# Building a Binder for a ParE Toxin, One Patch at a Time

A binder for this protein has to satisfy two kinds of chemistry at once. Helices on the target show a greasy stripe that includes Leu14, Leu17, Ile21 and Leu44. Around it sit charged and polar side chains: Glu25, Lys34, Asp41 and Asn45. Nearby, the strand from Lys6 to Trp9 offers backbone groups that can hydrogen-bond. Oily side chains suit the stripe, but any charge or polar group that gets buried needs a partner.

The target is the plasmid stabilization protein ParE from Bacteroidia, a member of a family best known as the toxin half of toxin-antitoxin pairs. All structures and outcomes here are computed, not measured: each effect is a model's estimate of the interface, with no experiment behind it.

Target sequence: MQNIYKLIWANEALLSLKEIIEYLEANWTQTEIKKFARLLDKHLNLLLKNPFLYPKDPALHNLRKAVISKQVSIFYRITSTEIHIISLFDNRQNPQKMRK

The binder is a small protein of three helices. Helix 2, helix 3 and the loop joining them make most of the modelled contacts, while helix 1 reaches the target only at its edge. Each design below starts from the best design so far, and its mutations are kept only if the prediction improves.

Starting binder sequence: MSEREKRREEALRQYREIKREFQELQKKFKEALKKSGGSKEEINEGFKELLAFLIKRLKEANGSNINFVGDFLLEYLDFKEKILQ

Co-folded model of the target and the binder:
Amino acid sequence: MQNIYKLIWANEALLSLKEIIEYLEANWTQTEIKKFARLLDKHLNLLLKNPFLYPKDPALHNLRKAVISKQVSIFYRITSTEIHIISLFDNRQNPQKMRK
Amino acid sequence: MSEREKRREEALRQYREIKREFQELQKKFKEALKKSGGSKEEINEGFKELLAFLIKRLKEANGSNINFVGDFLLEYLDFKEKILQ
């Protein structure tokens, strides 16, 4: 029986989401921004259905990495029935600015 | 009612509330642009306000077992495209 999972966005992840959208709006077309939004939505729904889809990676402090496009990844972890979205990363931004 | 159904009902309630508030902000934004003539600065500031609203409401809706991030982001982008035509 599949458990009911909840999405918990860390403040850093929400800031990353906002920064990615603002970067894309300043540098890319509406089509590219909509593609990002659709991919994000699709993968969040996928994680709600199958949160163990991606393995833990010791090199990432045991976070799980969902690669949603060539440019964008979701870093998350699972606690009980919660999926914690820790951060988002878009490699089109300066890689040094992804860090907090 | 099951725990799953209670969580789903709460998430749907949050979704409908956010959608109504977001649509009201879009209406106010369009009305303000008609009155002011819509300088680039006013339009950009309005979009920043709409995006900030969505980020705030996503934070307030934490713990939902339904993802509605993409729906509202796509609605925001569709609205932006319509305004910039």

## Helix 3 and its neighbours

The first design carries K59Q/Y76Q, one mutation in helix 2 and one in helix 3. Computed binding goes down, so neither is kept. Lys59 packs on the target's Leu14, and Gln59 still does, adding a hydrogen bond to the target's Asn11. Tyr76 had packed on and hydrogen-bonded to the target's Glu25, whereas Gln76 has no steady contact. That loss may matter, but the pair can't be separated here.

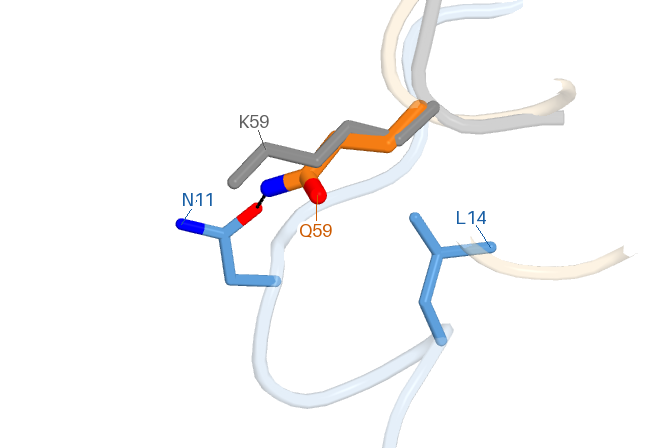
K59Q in orange over the original gray side chain, with target residues Asn11 and Leu14 in blue. Throughout, dashed lines are the polar contacts of just the one model drawn; the discussion ignores those that don't recur across predictions.

Next is G70I, at the start of helix 3. It is predicted to be deleterious, and glycine stays. Ile70 packs on the target's Leu40, Asp41 and Leu44, yet binder residue Asn67 loses its hydrogen bond to the backbone of Asp41. The added bulk probably disturbs the neighbouring contacts more than its own packing repays.

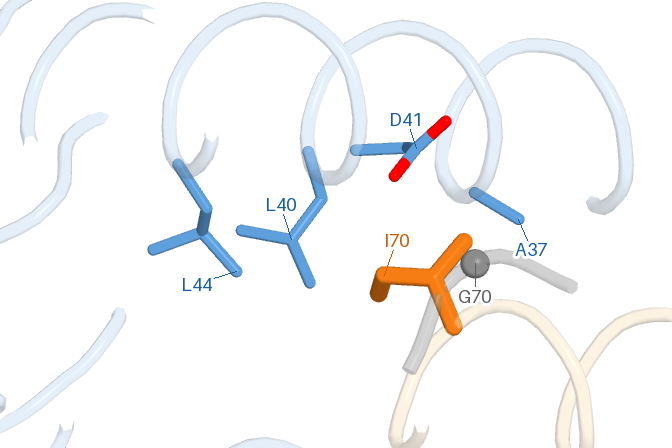
G70I beside target residues Ala37, Leu40, Asp41 and Leu44.

Further along helix 3, the next design has K80A. It is predicted to destabilize the complex severely, and the best design so far is still the starting one. Lys80 forms a salt bridge with the target's Glu25. Alanine has no charge to offer, which probably leaves that acid without its partner. The model gives no reliable placement for the interface around Ala80, so finer detail would be guesswork.

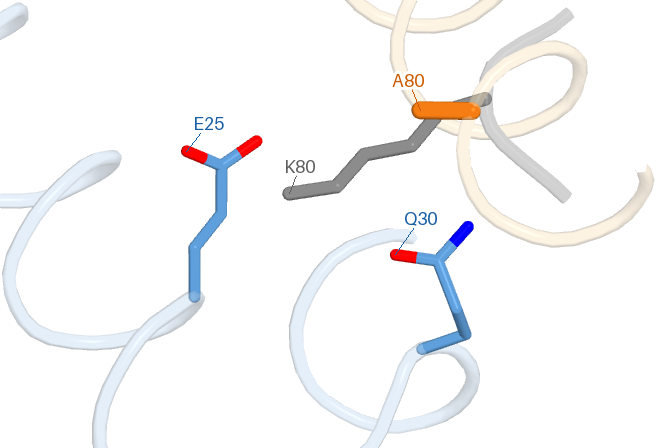
K80A laid onto the earlier design's pose, near target residues Glu25 and Gln30.

Helix 1 is mutated next, with R7N. The change is predicted to be neutral and is not carried forward. Arg7 packs on the target's Lys6 despite their matching positive charges, while Asn7 hardly reaches it. Lost packing and relieved repulsion may roughly cancel.

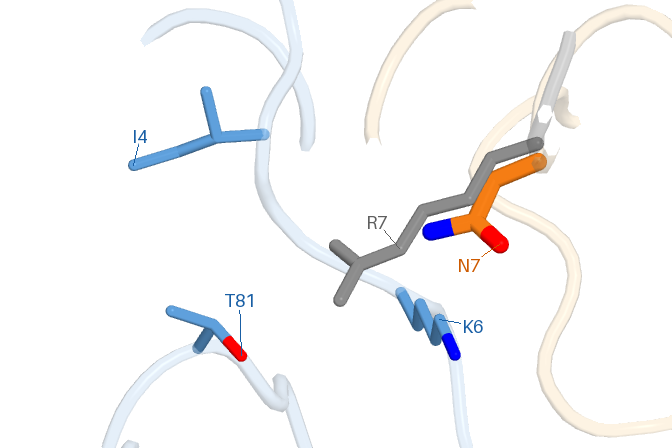
R7N near target residues Ile4 and Lys6.

## The loop between helices 2 and 3

The following design combines N62S in the loop with K80R in helix 3. The modelled interaction gets stronger, and this becomes the best design so far. Ser62 gives up Asn62's packing on the target's Ile8 and Trp9 but keeps the hydrogen bond to the backbone of Trp9. Arg80 retains the salt bridge with the target's Glu25, packs on it as well, and adds a hydrogen bond to Gln30. The arginine's extra contacts are a plausible source of the gain, though the two mutations were not tried separately.

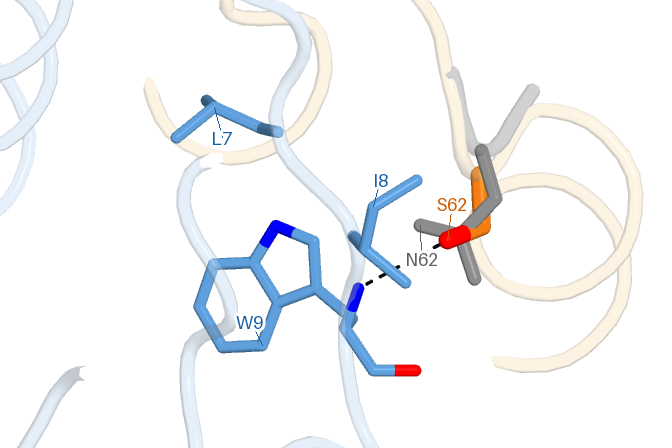
N62S near target residues Leu7, Ile8 and Trp9.

On that background comes F22L/N67P, in helix 1 and the loop. Computed binding goes down, and both are dropped. Residue 22 touches no target residue steadily in either form. Asn67, by contrast, hydrogen-bonds to the target's Asp41 and Asn45 and packs on Leu44, while Pro67 only grazes the surface. Proline's side chain cannot hydrogen-bond, a likely part of the problem, though F22L might contribute too.

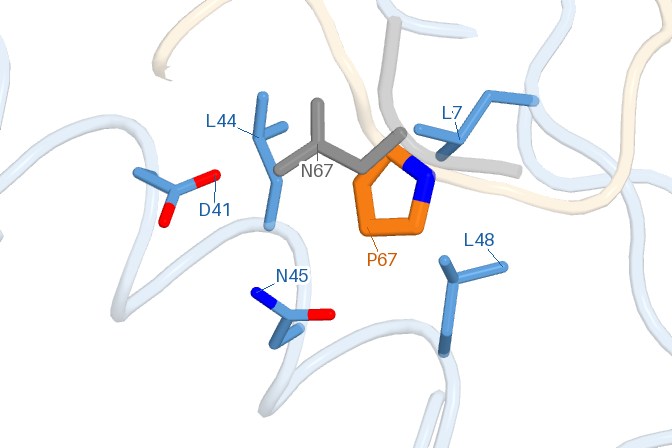
N67P near target residues Leu7, Asp41, Leu44, Asn45 and Leu48.

Position 70 returns with G70P. It is predicted to be harmful, so glycine remains. Pro70 packs on the target's Asp41 and Leu44, which Gly70 only brushes. Meanwhile Asn67 loses its hydrogen bond to the backbone of Asp41, just as it did with isoleucine here. Again, a bulkier residue seems to gain surface at its neighbour's expense.

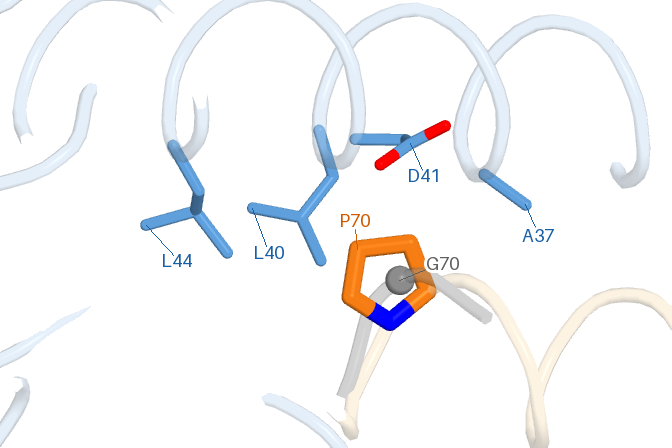
G70P with target residues Ala37, Leu40, Asp41 and Leu44.

Near the start of helix 1, the next mutation is R4W. It makes no real difference to predicted binding and is left out. Arg4 makes only slight contact with the target's Asn3 and Ile4. Trp4 packs on both, and its side chain hydrogen-bonds to the backbone of Asn3. The contacts do not explain why so much new contact counts for so little.

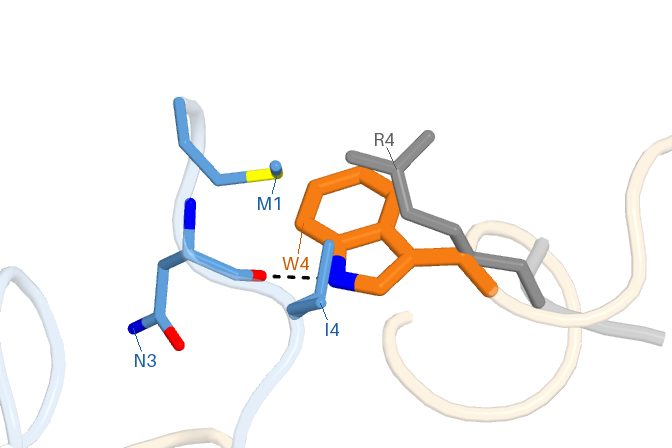
R4W beside target residues Met1, Asn3 and Ile4.

Back in the loop, I66H swaps an oily side chain for a polar aromatic one. It is predicted to be beneficial, and His66 joins the best design so far. The contacts barely account for this: Ile66 only grazes the target's Leu48, and His66 only grazes Leu7 and Leu48. A polar residue may simply be more comfortable in a loop with so little packing around it.

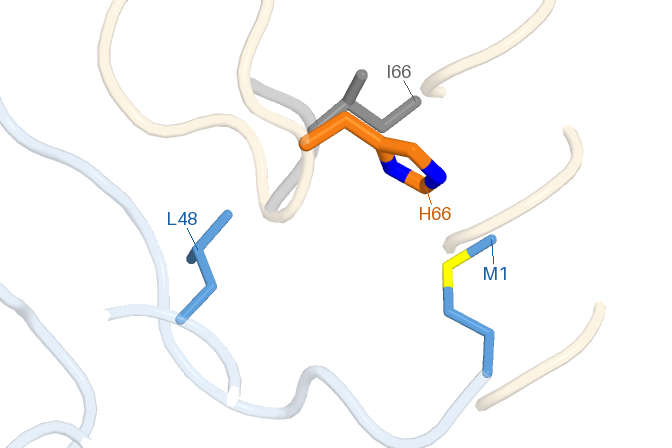
I66H near target residues Met1 and Leu48.

N67P is now tried alone, on the updated design. The complex is predicted to be weaker, and asparagine stays. Pro67 packs on the target's Leu44, Asn45 and Leu48, so it is better seated than in the earlier pairing with F22L. Still, the side-chain hydrogen bonds to Asp41 and Asn45 are gone. Proline is therefore unfavorable here without any help from a second mutation, probably because it leaves those polar groups unmatched.

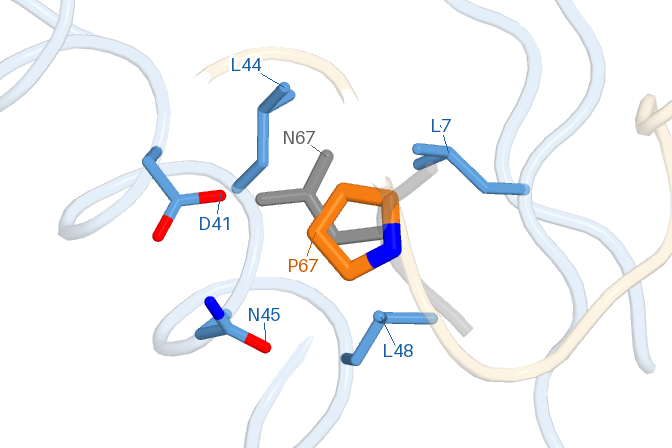
N67P, as a single mutation, with target residues Asp41, Leu44, Asn45 and Leu48.

The same position then takes leucine, N67L. This is predicted to be strongly deleterious, and asparagine is retained. Leu67 hardly touches the target's Asn45 and has none of Asn67's hydrogen bonds to Asp41 and Asn45. Despite the leucines nearby, an oily side chain appears to be a poor match for this polar spot.

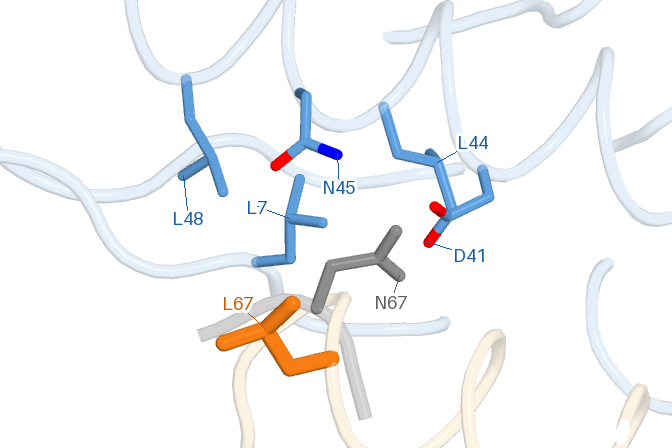
N67L with target residues Leu7, Asp41, Leu44, Asn45 and Leu48.

## The face of helix 2

Two aromatic changes come together in L51F/Y76F, in helices 2 and 3. Computed binding drops sharply, and neither is kept. Phe51 packs on the target's Lys18 and Ile21, just as Leu51 did. Phe76 loses Tyr76's hydrogen bond to the target's Glu25 and most of its packing there. The missing hydroxyl is a reasonable suspect, but a larger ring at position 51 could also be costly.

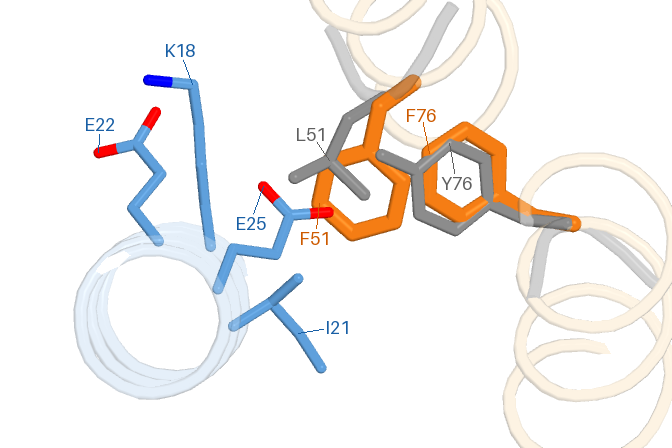
L51F and Y76F near target residues Lys18, Ile21, Glu22 and Glu25.

Helix 2 changes again with K59M. It is predicted to be helpful, and Met59 enters the best design so far. Lys59 had hydrogen-bonded to the target's Asn11 and packed on Asn11 and Leu14. Met59 gives up the hydrogen bond but packs on Asn11, Leu14 and Leu15. Some loop contacts with the target's Leu7 and Trp9 fade, yet the balance is favorable, probably because an uncharged, oily side chain suits the two leucines.

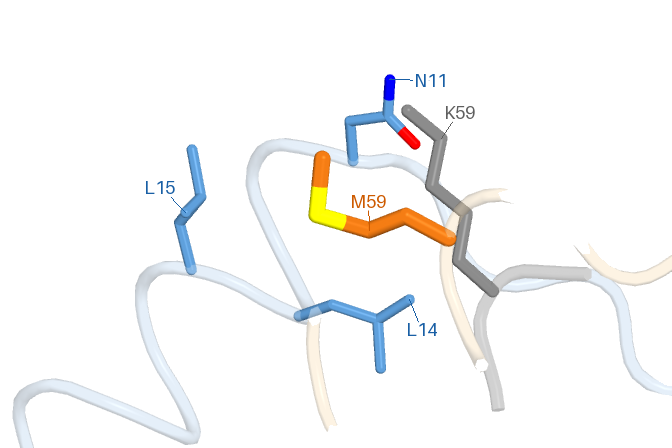
K59M against target residues Asn11, Leu14 and Leu15.

## The loop and helix 3 revisited

The next design pairs two loop mutations, G63K/N67Q. The modelled interaction gets weaker, and both are discarded. Lys63 packs on the target's Ile8, and binder residue His66 now reaches Trp9. Gln67, however, barely meets the target's Leu7 and makes none of Asn67's hydrogen bonds to Asp41 and Asn45. Glutamine has the same amide group on a longer chain, so length may matter, though Lys63 could share the blame.

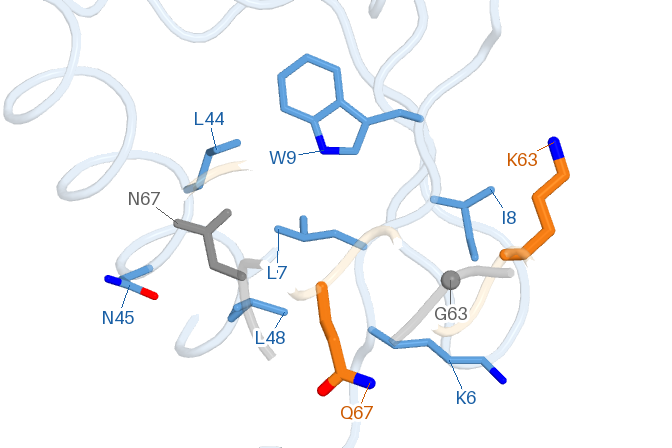
G63K and N67Q near target residues Lys6, Ile8, Trp9, Leu44 and Asn45.

In helix 2, away from the target, I43L exchanges two oily residues of equal size. The effect is predicted to be neutral, and isoleucine stays. Neither version has a steady target contact, which fits the lack of change.

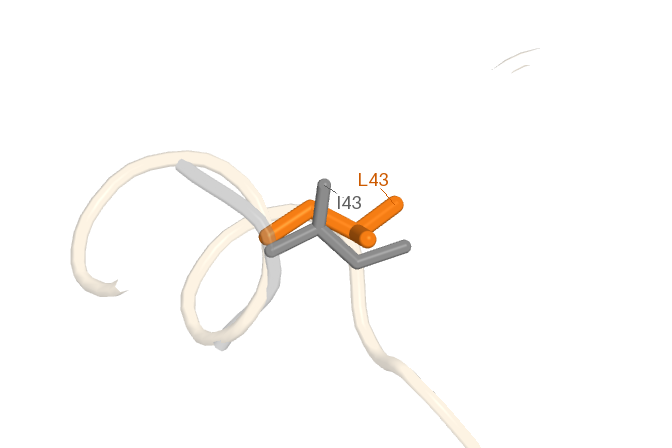
I43L, with no target residue close enough to be drawn.

G63D/R80K follows, placing an acid in the loop and restoring the starting lysine in helix 3. It is predicted to destabilize the complex severely, so Gly63 and Arg80 remain. Asp63 grazes the target's Lys6, Leu7 and Ile8 much as glycine did. Lys80 keeps the salt bridge to the target's Glu25 but loses Arg80's hydrogen bond to Gln30. That loss may contribute, but it looks small beside the size of the drop, and Asp63 may matter as well.

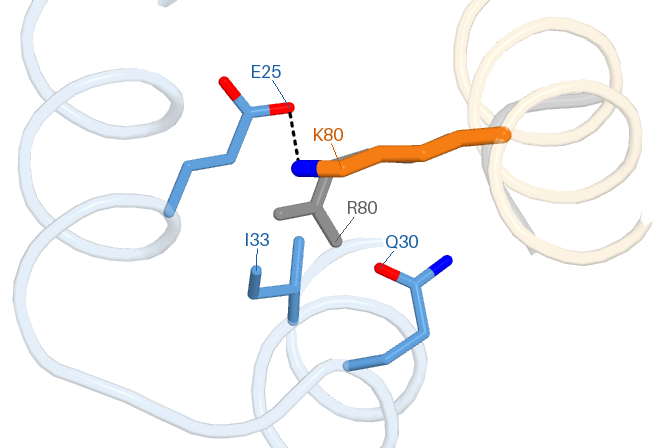
R80K with target residues Glu25, Gln30 and Ile33.

The next pair is M59E/G70V, in helices 2 and 3. Computed binding goes down, and neither is adopted. Glu59 still packs on the target's Asn11 and Leu14 but no longer on Leu15, and a charge is a poor fit for leucines. Val70 packs on the target's Leu40 and Asp41, while Asn67 once more loses its hydrogen bond to the backbone of Asp41. Either change could be responsible.

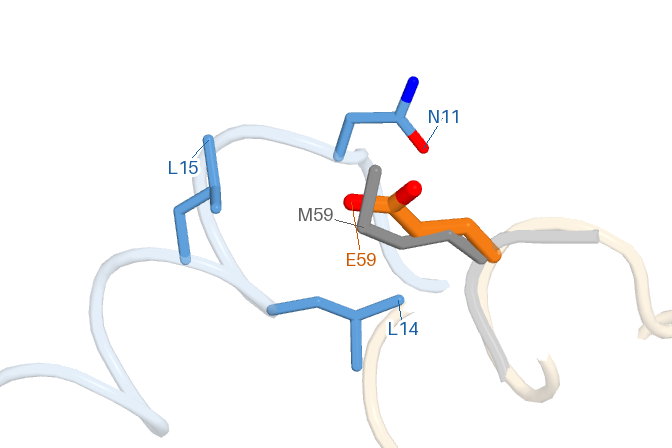
M59E against target residues Asn11, Leu14 and Leu15.

Near the end of helix 3, E81L replaces an acid with an oily residue. It is predicted to be strongly harmful, and glutamate stays. Both residues pack on the target's Gln30, but only Glu81 can form the salt bridge with Lys34. Losing that charge pairing is the likeliest reason for the drop.

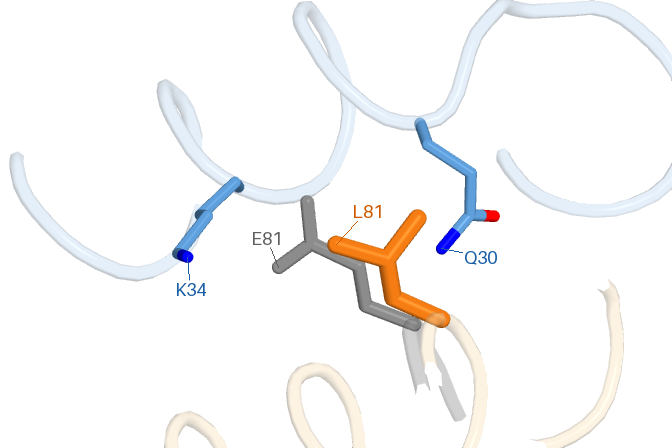
E81L near target residues Gln30 and Lys34.

N67L now comes back, this time alongside Met59. It is again predicted to be deleterious, and Asn67 holds its place. Leu67 packs on the target's Leu48, and His66 gains contact with Trp9. The hydrogen bonds to Asp41 and Asn45 are lost all the same, and the new oily contact does not seem to make up for them.

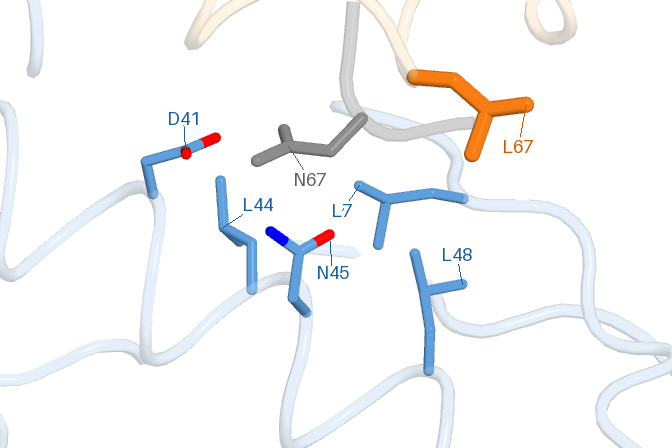
N67L in the Met59 design, with target residues Leu7, Asp41, Leu44, Asn45 and Leu48.

## The whole interface

The overall best is the design carrying K59M, N62S, I66H and K80R. Its computed binding is far better than that of the starting binder.

Best design sequence: MSEREKRREEALRQYREIKREFQELQKKFKEALKKSGGSKEEINEGFKELLAFLIKRLMEASGSNHNFVGDFLLEYLDFREKILQ

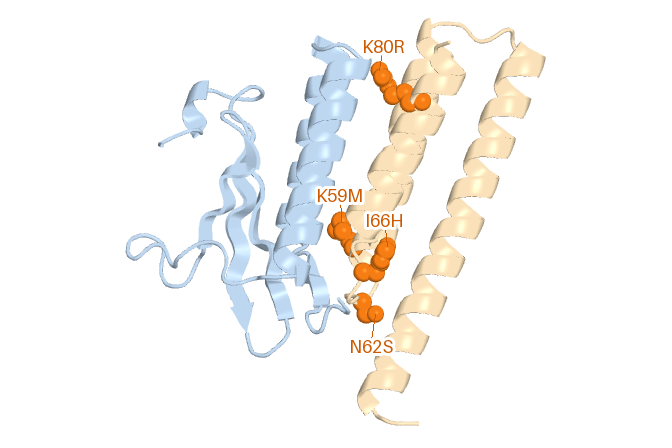
The whole complex, target in pale blue and binder in pale orange, with residues 59, 62, 66 and 80 as orange spheres.

## What this target wants from a binder

The predictions favor oily side chains on helix 2, facing the target's leucines. Methionine at 59 does well against Leu14 and Leu15, while glutamine and glutamate there appeared only in weaker designs, each alongside another mutation. Leu51, Ile55 and Leu58 extend this greasy face.

Helix 3 calls for matched charges. Position 80 needs a positive side chain for the target's Glu25: alanine is predicted to be very costly, and arginine looks better than lysine, though those two were compared only in paired designs. Position 81 needs an acid for the target's Lys34. Tyrosine at 76 is worth keeping for its contact with Glu25, with the caution that its replacements never came alone.

In the loop, asparagine at 67 is the clearest preference. Proline and leucine both weaken the prediction on their own, and glutamine does no better in a pair. Next to it, glycine at 70 is favored over isoleucine and proline, and probably valine, even though all three touch more of the target. Histidine at 66 helps for reasons the contacts leave open.

What to avoid, then, is oily bulk beside Asp41 and Asn45, and the loss of a charge that pairs with Glu25 or Lys34. Extra contact alone is a poor guide: at the edge, tryptophan at position 4 gains plenty and changes nothing.